The target was a DUF5072 domain-containing protein.

Target sequence: MYKQLGLVDLISAIQKKVQDNTGAKCYDSVPDNAPSPFYFAEVIGKRPAHSKTMWRDIFTVWIHAIAEPGGSSVQIYELIQNLEEALSEDIELPEGFDLIMQTNNGVQTIKTDETNEKHAVLAYEFMICYGFKCKI

Starting minibinder: SQEIVDELIEKIREHMRDSEELVVDDPENYEADLEEGKQDIMLWIGAKVRKYKLSKEEKREIEREFEKDFKKQRKEVKRRVEEKRNQ

Backbone model:
């Protein structure tokens, strides 16, 4: 038996790491008037990855980078680089959860949105162990 | 610190005792199950080394103790499974 990591705890850990290491805001829900540039993170999947001895899940998270309107692609490329550097460090989880693997699955898209802001999506996976199995 | 190292080594031993019982209770593929367990513990050691920012020497000490303990466990599991199959 094991206690799973709550999605709120995961998103909070990601927000903290990204904000601390980039200096940019990372939202979990973007306010209507959020000034660019910013990041936001969303959990898009959770799947079991248990072994015979470990309770663990893999979480898939998309992190969006939004550049200021107009101009050159330089800012969106800098936002991508800064995010990848920030998440080259492990996120920090609450006691009782161990981060087995934090994987950069790369940039999924870069495009210009309806407000003329460059928008990138990066995919990350987090394998998190909740504990070892024991005999009942 | 050495306190953390000692604590991790003991936690690994506690887990190994529990996993040994799981393997013996369902022994059909016990060698593969032992190998999977070894890899899981190595991954967990890696996670703890990163979490506690342990030194290279501290990591080697944990891994060395685990490898020694695993060799003993492999022999004991083999003995127990063979005994069970002969009953």
């Amino acid at each position: 038996m094991y206690k799973q990591l709550g999605l709120v705890d995961l998103i909070s850990a990601i927000q903290k790491k990204v904000q601390d290491n980039t200096g940019a805001k990372c939202y979990d829900s973007v306010p209507d008037n959020a000034p660019s540039p910013f990041y936001f993170a969303e959990v898009i999947g959770k799947r079991p990855a248990h072994s015979k001895t470990m309770w663990r899940d893999i979480f898939t998270v998309w992190i969006h980078a939004i550049a200021e309107p107009g101009g050159s692609s330089v800012q969106i490329y800098e936002l991508i680089q800064n995010l990848e550097e920030a998440l080259s460090e492990d996120i920090e989880l609450p006691e009782g959860f161990d981060l087995i693997m934090q994987t950069n699955n790369g940039v999924q898209t870069i495009k210009t949105d309806e407000t003329n802001e460059k928008h990138a999506v990066l995919a990350y996976e987090f394998m998190i162990c909740y504990g070892f199995k024991c005999k009942i | 610190s050495q306190e953390i190292v000692d604590e991790l080594i003991e936690k690994i031993r506690e887990h190994m005792r529990d996993s040994e019982e799981l393997v013996v209770d369902d022994p059909e593929n016990y060698e593969a199950d032992l190998e999977e367990g070894k890899q899981d513990i190595m991954l967990w050691i890696g996670a703890k080394v990163r979490k506690y920012k342990l030194s290279k020497e501290e990591k080697r000490e944990i891994e060395r103790e685990f490898e020694k303990d695993f060799k003993k466990q492999r022999k004991e599991v083999k003995r127990r499974v063979e005994e069970k199959r002969n009953q």

All structures and changes in binding described here came from computation, and none was measured.

Step 1 combined Asp25Trp, Asp33Gln, Asp40Tyr and Arg50Lys in the binder, and the modelled interaction became far weaker. The original residues had formed salt bridges with the target's Lys135, Lys52, Arg56 and Asp90, respectively. Removing three acids that faced basic partners was a plausible cause, but the variant could not be placed reliably on the target, and no substitution could be blamed alone. The starting design remained the template, the best design so far.

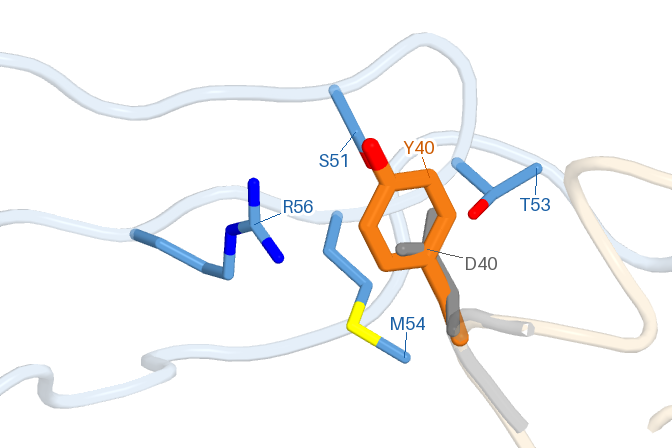
Asp40Tyr, with the old side chain in gray, the new one in orange, and target Ser51, Thr53, Met54 and Arg56 in blue. These views use one predicted model apiece and draw its polar contacts as dashes; the text follows the consensus of the predictions, so the two can differ.

Step 2 tested Asp40Asn alone, which was far inferior by the score. From the binder's second helix, Asp40 had hydrogen-bonded to target Ser51 and Thr53, rested against Met54 and paired with Arg56. The variant had no dependable binding geometry. Since asparagine keeps roughly the size of aspartate, the negative charge appeared to matter here.

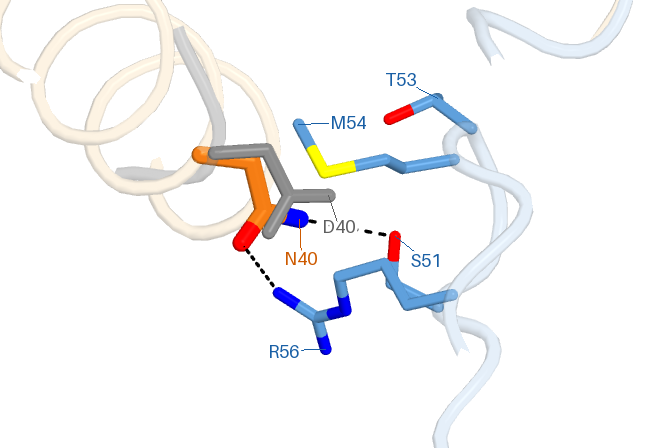
Asp40Asn beside target Ser51, Thr53, Met54 and Arg56.

In step 3, Asp25Glu and Arg50Ile were predicted to destabilize the complex severely, leaving its arrangement uncertain. Glutamate preserved the charge that had paired with target Lys135. Isoleucine, however, could replace neither the salt bridge from binder Arg50 to target Asp90 nor its hydrogen bonds to the target backbone at Leu99 and Ile100. That made Arg50Ile the likelier cause, though it was not tested separately.

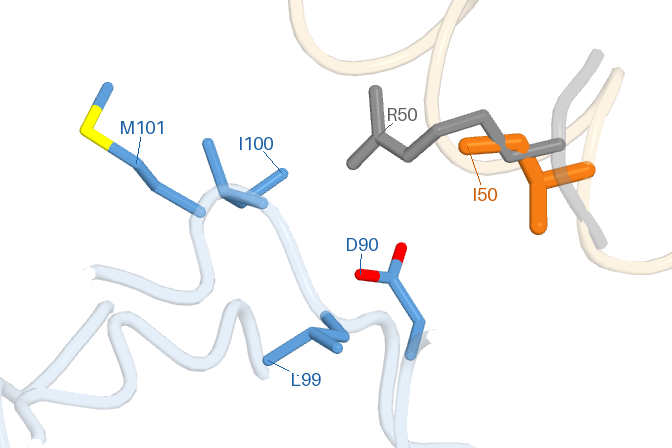
Arg50Ile with target Asp90, Leu99, Ile100 and Met101.

Step 4 paired Asp40Tyr with Trp44Val and gave a much weaker modelled interaction. Binder Trp44, a helical turn from Asp40, had lain against target Met54, Asp98 and Phe132 and hydrogen-bonded to Asp98. Valine has neither that broad ring nor its donor, and tyrosine lacks the charge of aspartate. Either loss could have contributed, but no trustworthy structure emerged to distinguish them.

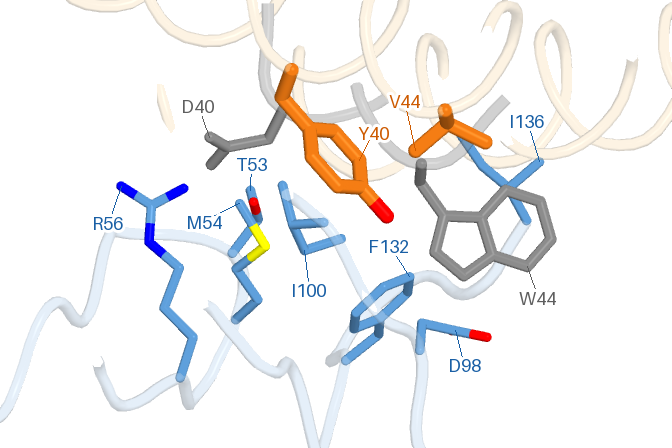
Asp40Tyr and Trp44Val among target Thr53, Met54, Arg56, Asp98 and Phe132.

Asp18Met, in step 5, left predicted binding about the same. On the binder's first helix, methionine touched target Cys134 as aspartate had, suggesting that this contact did not require a charge. Binder Glu36 gained a hydrogen bond to the backbone of target Lys52, without evident benefit. The template stayed as it was.

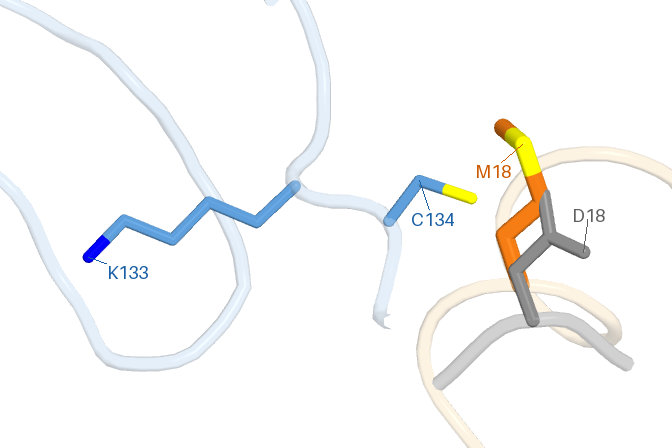
Asp18Met near target Lys133 and Cys134.

Step 6 introduced Lys11Met, Glu21Gln, Val23Phe and Glu76Arg, and was roughly level with the template by the score. Binder positions 11 and 76 made no lasting target contact before or after. The larger Phe23 reached target Thr53, while Gln21 lost its hold on target Lys135. Binder Asp25, Asp40 and Ile41 also each gave up an interaction. Gains and losses may have cancelled, and the set was not kept.

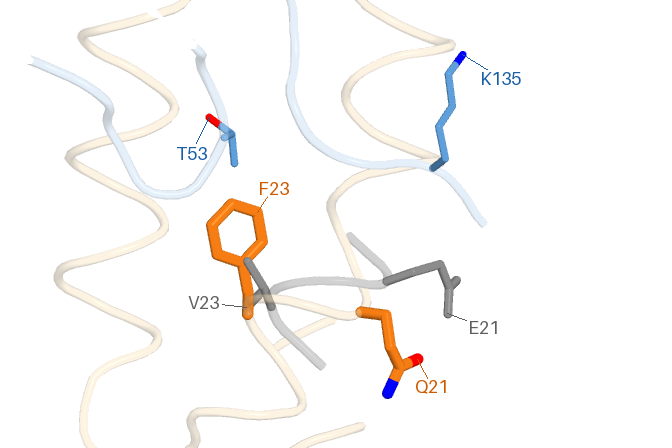
Val23Phe and Glu21Gln with target Thr53 and Lys135.

With His15Lys in step 7, the modelled interaction grew stronger. Histidine on the first helix had touched target Thr53 and Phe132, whereas lysine touched only Phe132, perhaps laying its flexible hydrocarbon stem against the ring. Binder Glu36 gained packing and a backbone hydrogen bond with target Lys52, although that bond had also appeared in the neutral step 5. The contacts did not fully explain the gain. This variant became the template.

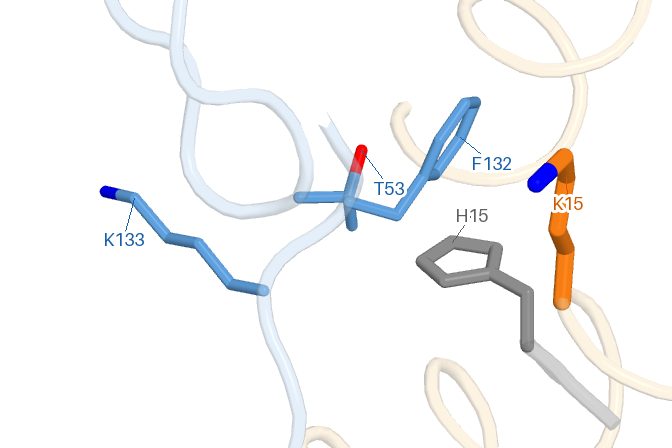
His15Lys next to target Thr53, Phe132 and Lys133.

Step 8, Asp18Glu, proved far inferior by the score and was dropped. Aspartate had sat against target Cys134, which glutamate only grazed. Length alone seemed an unlikely reason, since methionine had been tolerated on the earlier template. The charge may have been poorly placed on a longer arm, but the small contact change hardly accounted for so large an effect.

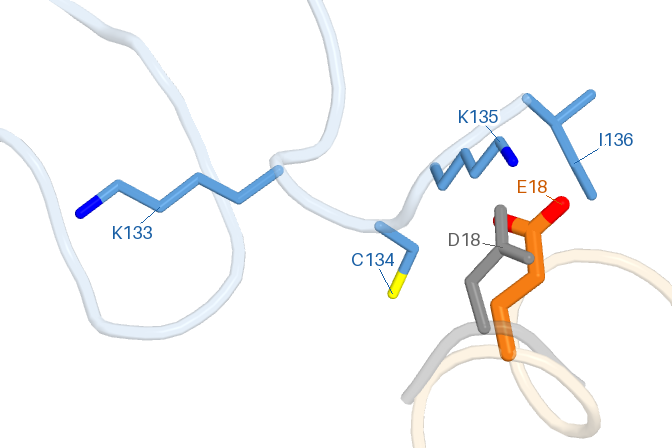
Asp18Glu alongside target Lys133, Cys134, Lys135 and Ile136.

In step 9, Asp40Gln was predicted to destabilize the complex greatly, and the binder found no well-defined position. Longer and neutral, glutamine could not reproduce the salt bridge to target Arg56 and may have fitted poorly by Ser51 and Thr53. As in step 2, an amide appeared to be no replacement for the carboxylate.

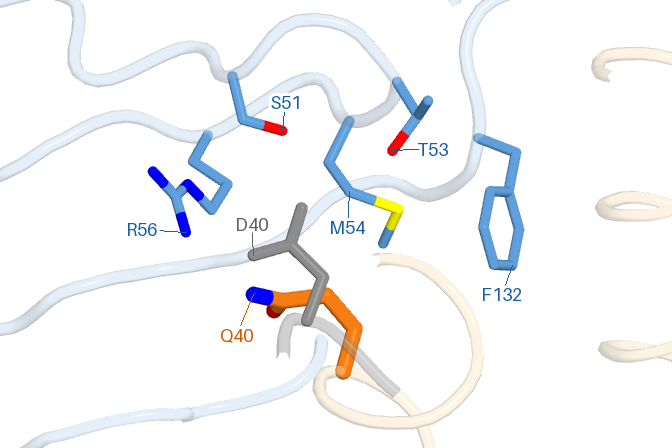
Asp40Gln amid target Ser51, Thr53, Met54, Arg56 and Phe132.

Step 10 brought Ser19Thr and Tyr30Trp, which together strengthened the modelled interaction. Binder residue 19 only brushed target Thr53 in either form, and neither aromatic residue at position 30 engaged the target consistently. Binder Asp40 gained contact with target Phe132. An indirect effect on how the helices sat was possible, but the contacts left the cause unclear. Both substitutions entered the template.

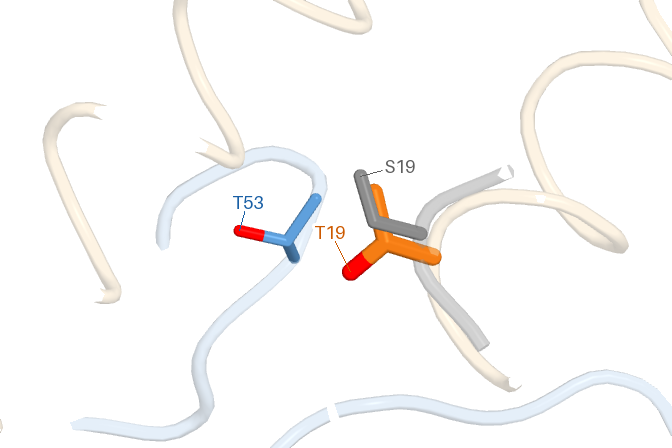
Ser19Thr near target Thr53.

Gly37Arg and Lys48Met followed in step 11, and the pair was inferior by the score. The new Arg37 reached target Thr53 and Phe132 and hydrogen-bonded to the backbone of Lys133. Met48 still touched target Asp98 but could not keep the salt bridge, and the binder's first helix lost packing along target Lys133 to Lys135. These losses may have outweighed the arginine's contacts, and neither substitution was retained.

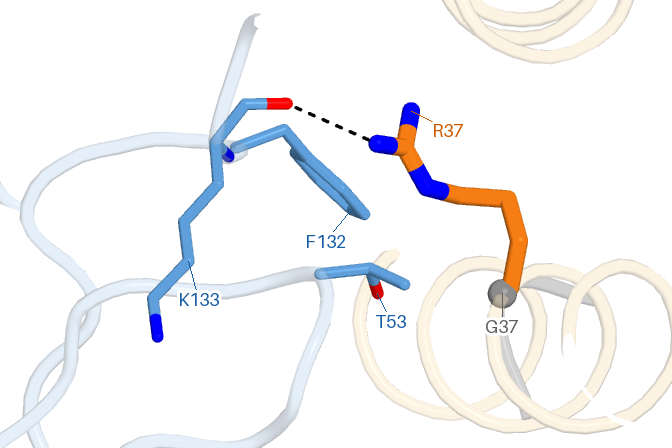
Gly37Arg with target Thr53, Phe132 and Lys133.

Step 12 joined Asp18Asn to Ala47Ser, with no appreciable change in predicted stability. Asn18 kept the contact with target Cys134. Ser47 stayed against target Ile100, as alanine had, and added a hydrogen bond to the backbone of target Leu99. That bond may only have repaid the cost of taking a hydroxyl out of water. The template was unchanged.

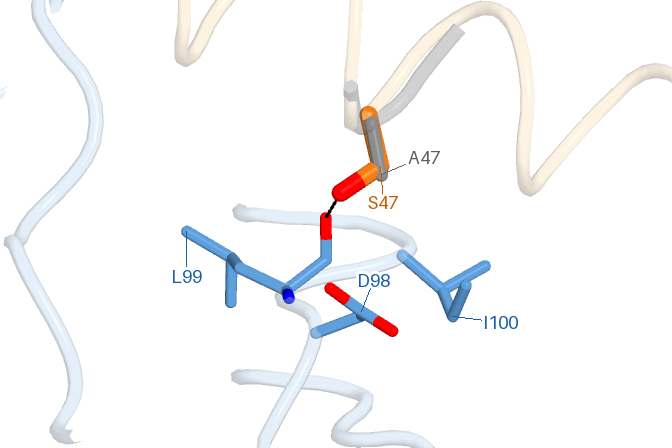
Ala47Ser beside target Asp98, Leu99 and Ile100.

Step 13 combined Asp18Asn, Val23Phe, Pro27Gln and Lys48Gln, and came out superior by the score. Asn18 remained against target Cys134 and formed a hydrogen bond between its own backbone and that of target Lys135. Phe23 reached target Thr53, and binder Thr19 settled against target Thr53 and Phe132. Gln48 replaced the salt bridge to target Asp98 with a hydrogen bond, while binder loop position 27 still had no steady contact.

A closer fit of the first helix may have helped. However, Asn18 and Phe23 had each appeared in neutral sets, so the credit belonged to the combination. All four were carried forward.

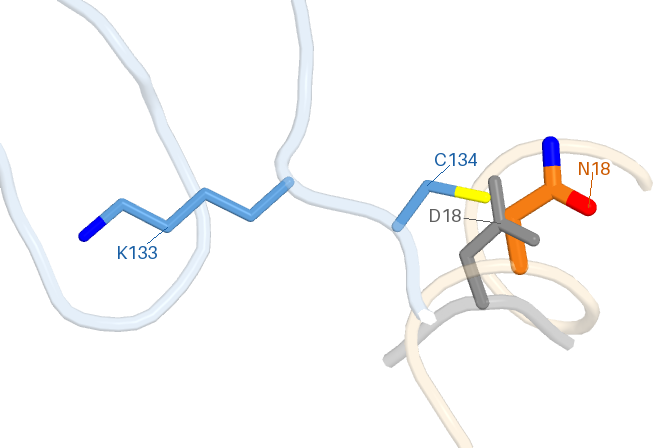
Asp18Asn by target Lys133 and Cys134.

In step 14, Thr19Asp and Trp44Lys made the modelled interaction far weaker. Lys44 formed a salt bridge with target Asp98 and still touched Phe132, but lacked tryptophan's packing against Asp98. Binder Asp19 and Ile41 lost contact with target Phe132, and binder Asn18 let go of target Cys134 and Lys135. New polar contacts apparently could not make up for poorer packing around the target's aromatic ring. The pair was discarded.

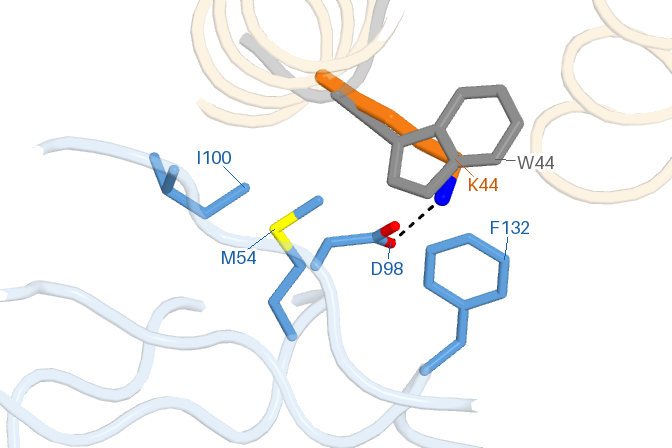
Trp44Lys among target Met54, Asp98, Ile100 and Phe132.

Step 15 made the substitutions Glu21Leu, Leu43Ala, Gln48His and Arg50Gly, and the complex was predicted to be less stable. Leu21 touched target Ile136 as well as Lys135, Ala43 still met target Ile100, and His48 kept a hydrogen bond to target Asp98. Gly50 lost all of arginine's links to target Asp90, Leu99 and Ile100, and binder Lys53 lost its salt bridge to target Glu89. Those losses offered the simplest explanation, though not an isolated one, and the template stood.

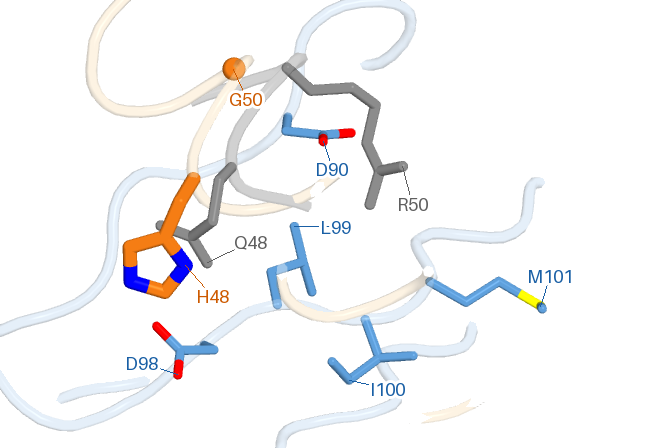
Arg50Gly and Gln48His with target Asp90, Asp98, Leu99 and Ile100.

Step 16 comprised Lys15His, Asn18Glu, Glu21Gln and Gln48Tyr, and was far inferior by the score. His15 and Glu18 retained contact with target Phe132 and Cys134, respectively, but the backbone bond to target Lys135 disappeared. Gln21 and Tyr48 no longer engaged target Lys135 and Asp98, and binder Glu36 parted from target Lys52. The result agreed with steps 7 and 8, which had disfavored this histidine and this glutamate individually.

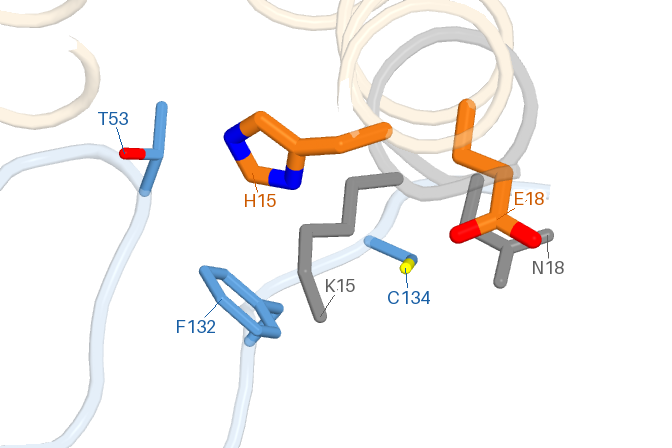
Asn18Glu and Lys15His near target Thr53, Phe132 and Cys134.

The best design was the template from step 13, carrying His15Lys, Asp18Asn, Ser19Thr, Val23Phe, Pro27Gln, Tyr30Trp and Lys48Gln. It was far superior to the start by the score, and its interface was predicted with confidence.

Final sequence: SQEIVDELIEKIREKMRNTEELFVDDQENWEADLEEGKQDIMLWIGAQVRKYKLSKEEKREIEREFEKDFKKQRKEVKRRVEEKRNQ

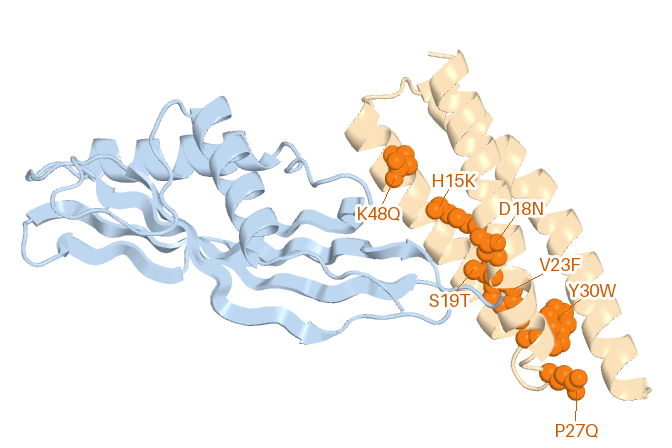
The whole final complex, with the target in pale blue, the binder in pale orange, and side chains that differ from the start as orange spheres.

Against this target, the predictions favored a second helix that kept Asp40, Trp44 and Arg50. The evidence was clearest for Asp40, whose short acidic side chain met target Ser51, Thr53 and Arg56 and could not be replaced by either amide. Trp44 supplied a large ring and a hydrogen-bond donor for target Phe132 and Asp98, and Arg50 linked target Asp90 to the backbone of a strand, although both were only changed alongside other residues. Nearby, binder Leu43 and a small residue at 47 covered target Ile100, and Gln48 gave target Asp98 a polar partner.

On the first helix, the predictions favored lysine over histidine at 15 and, within combinations, Asn18 along target Cys134 and Lys135, with Thr19 and Phe23 providing packing around target Thr53. Binder Glu21 and Asp25 remained as acidic neighbors of target Lys135. The models argued against neutralizing position 40, placing glutamate at 18 and, less directly, removing Arg50 or putting charges at 19 and 44 together. Added contacts did not reliably improve predicted binding, particularly when established ones were lost with them.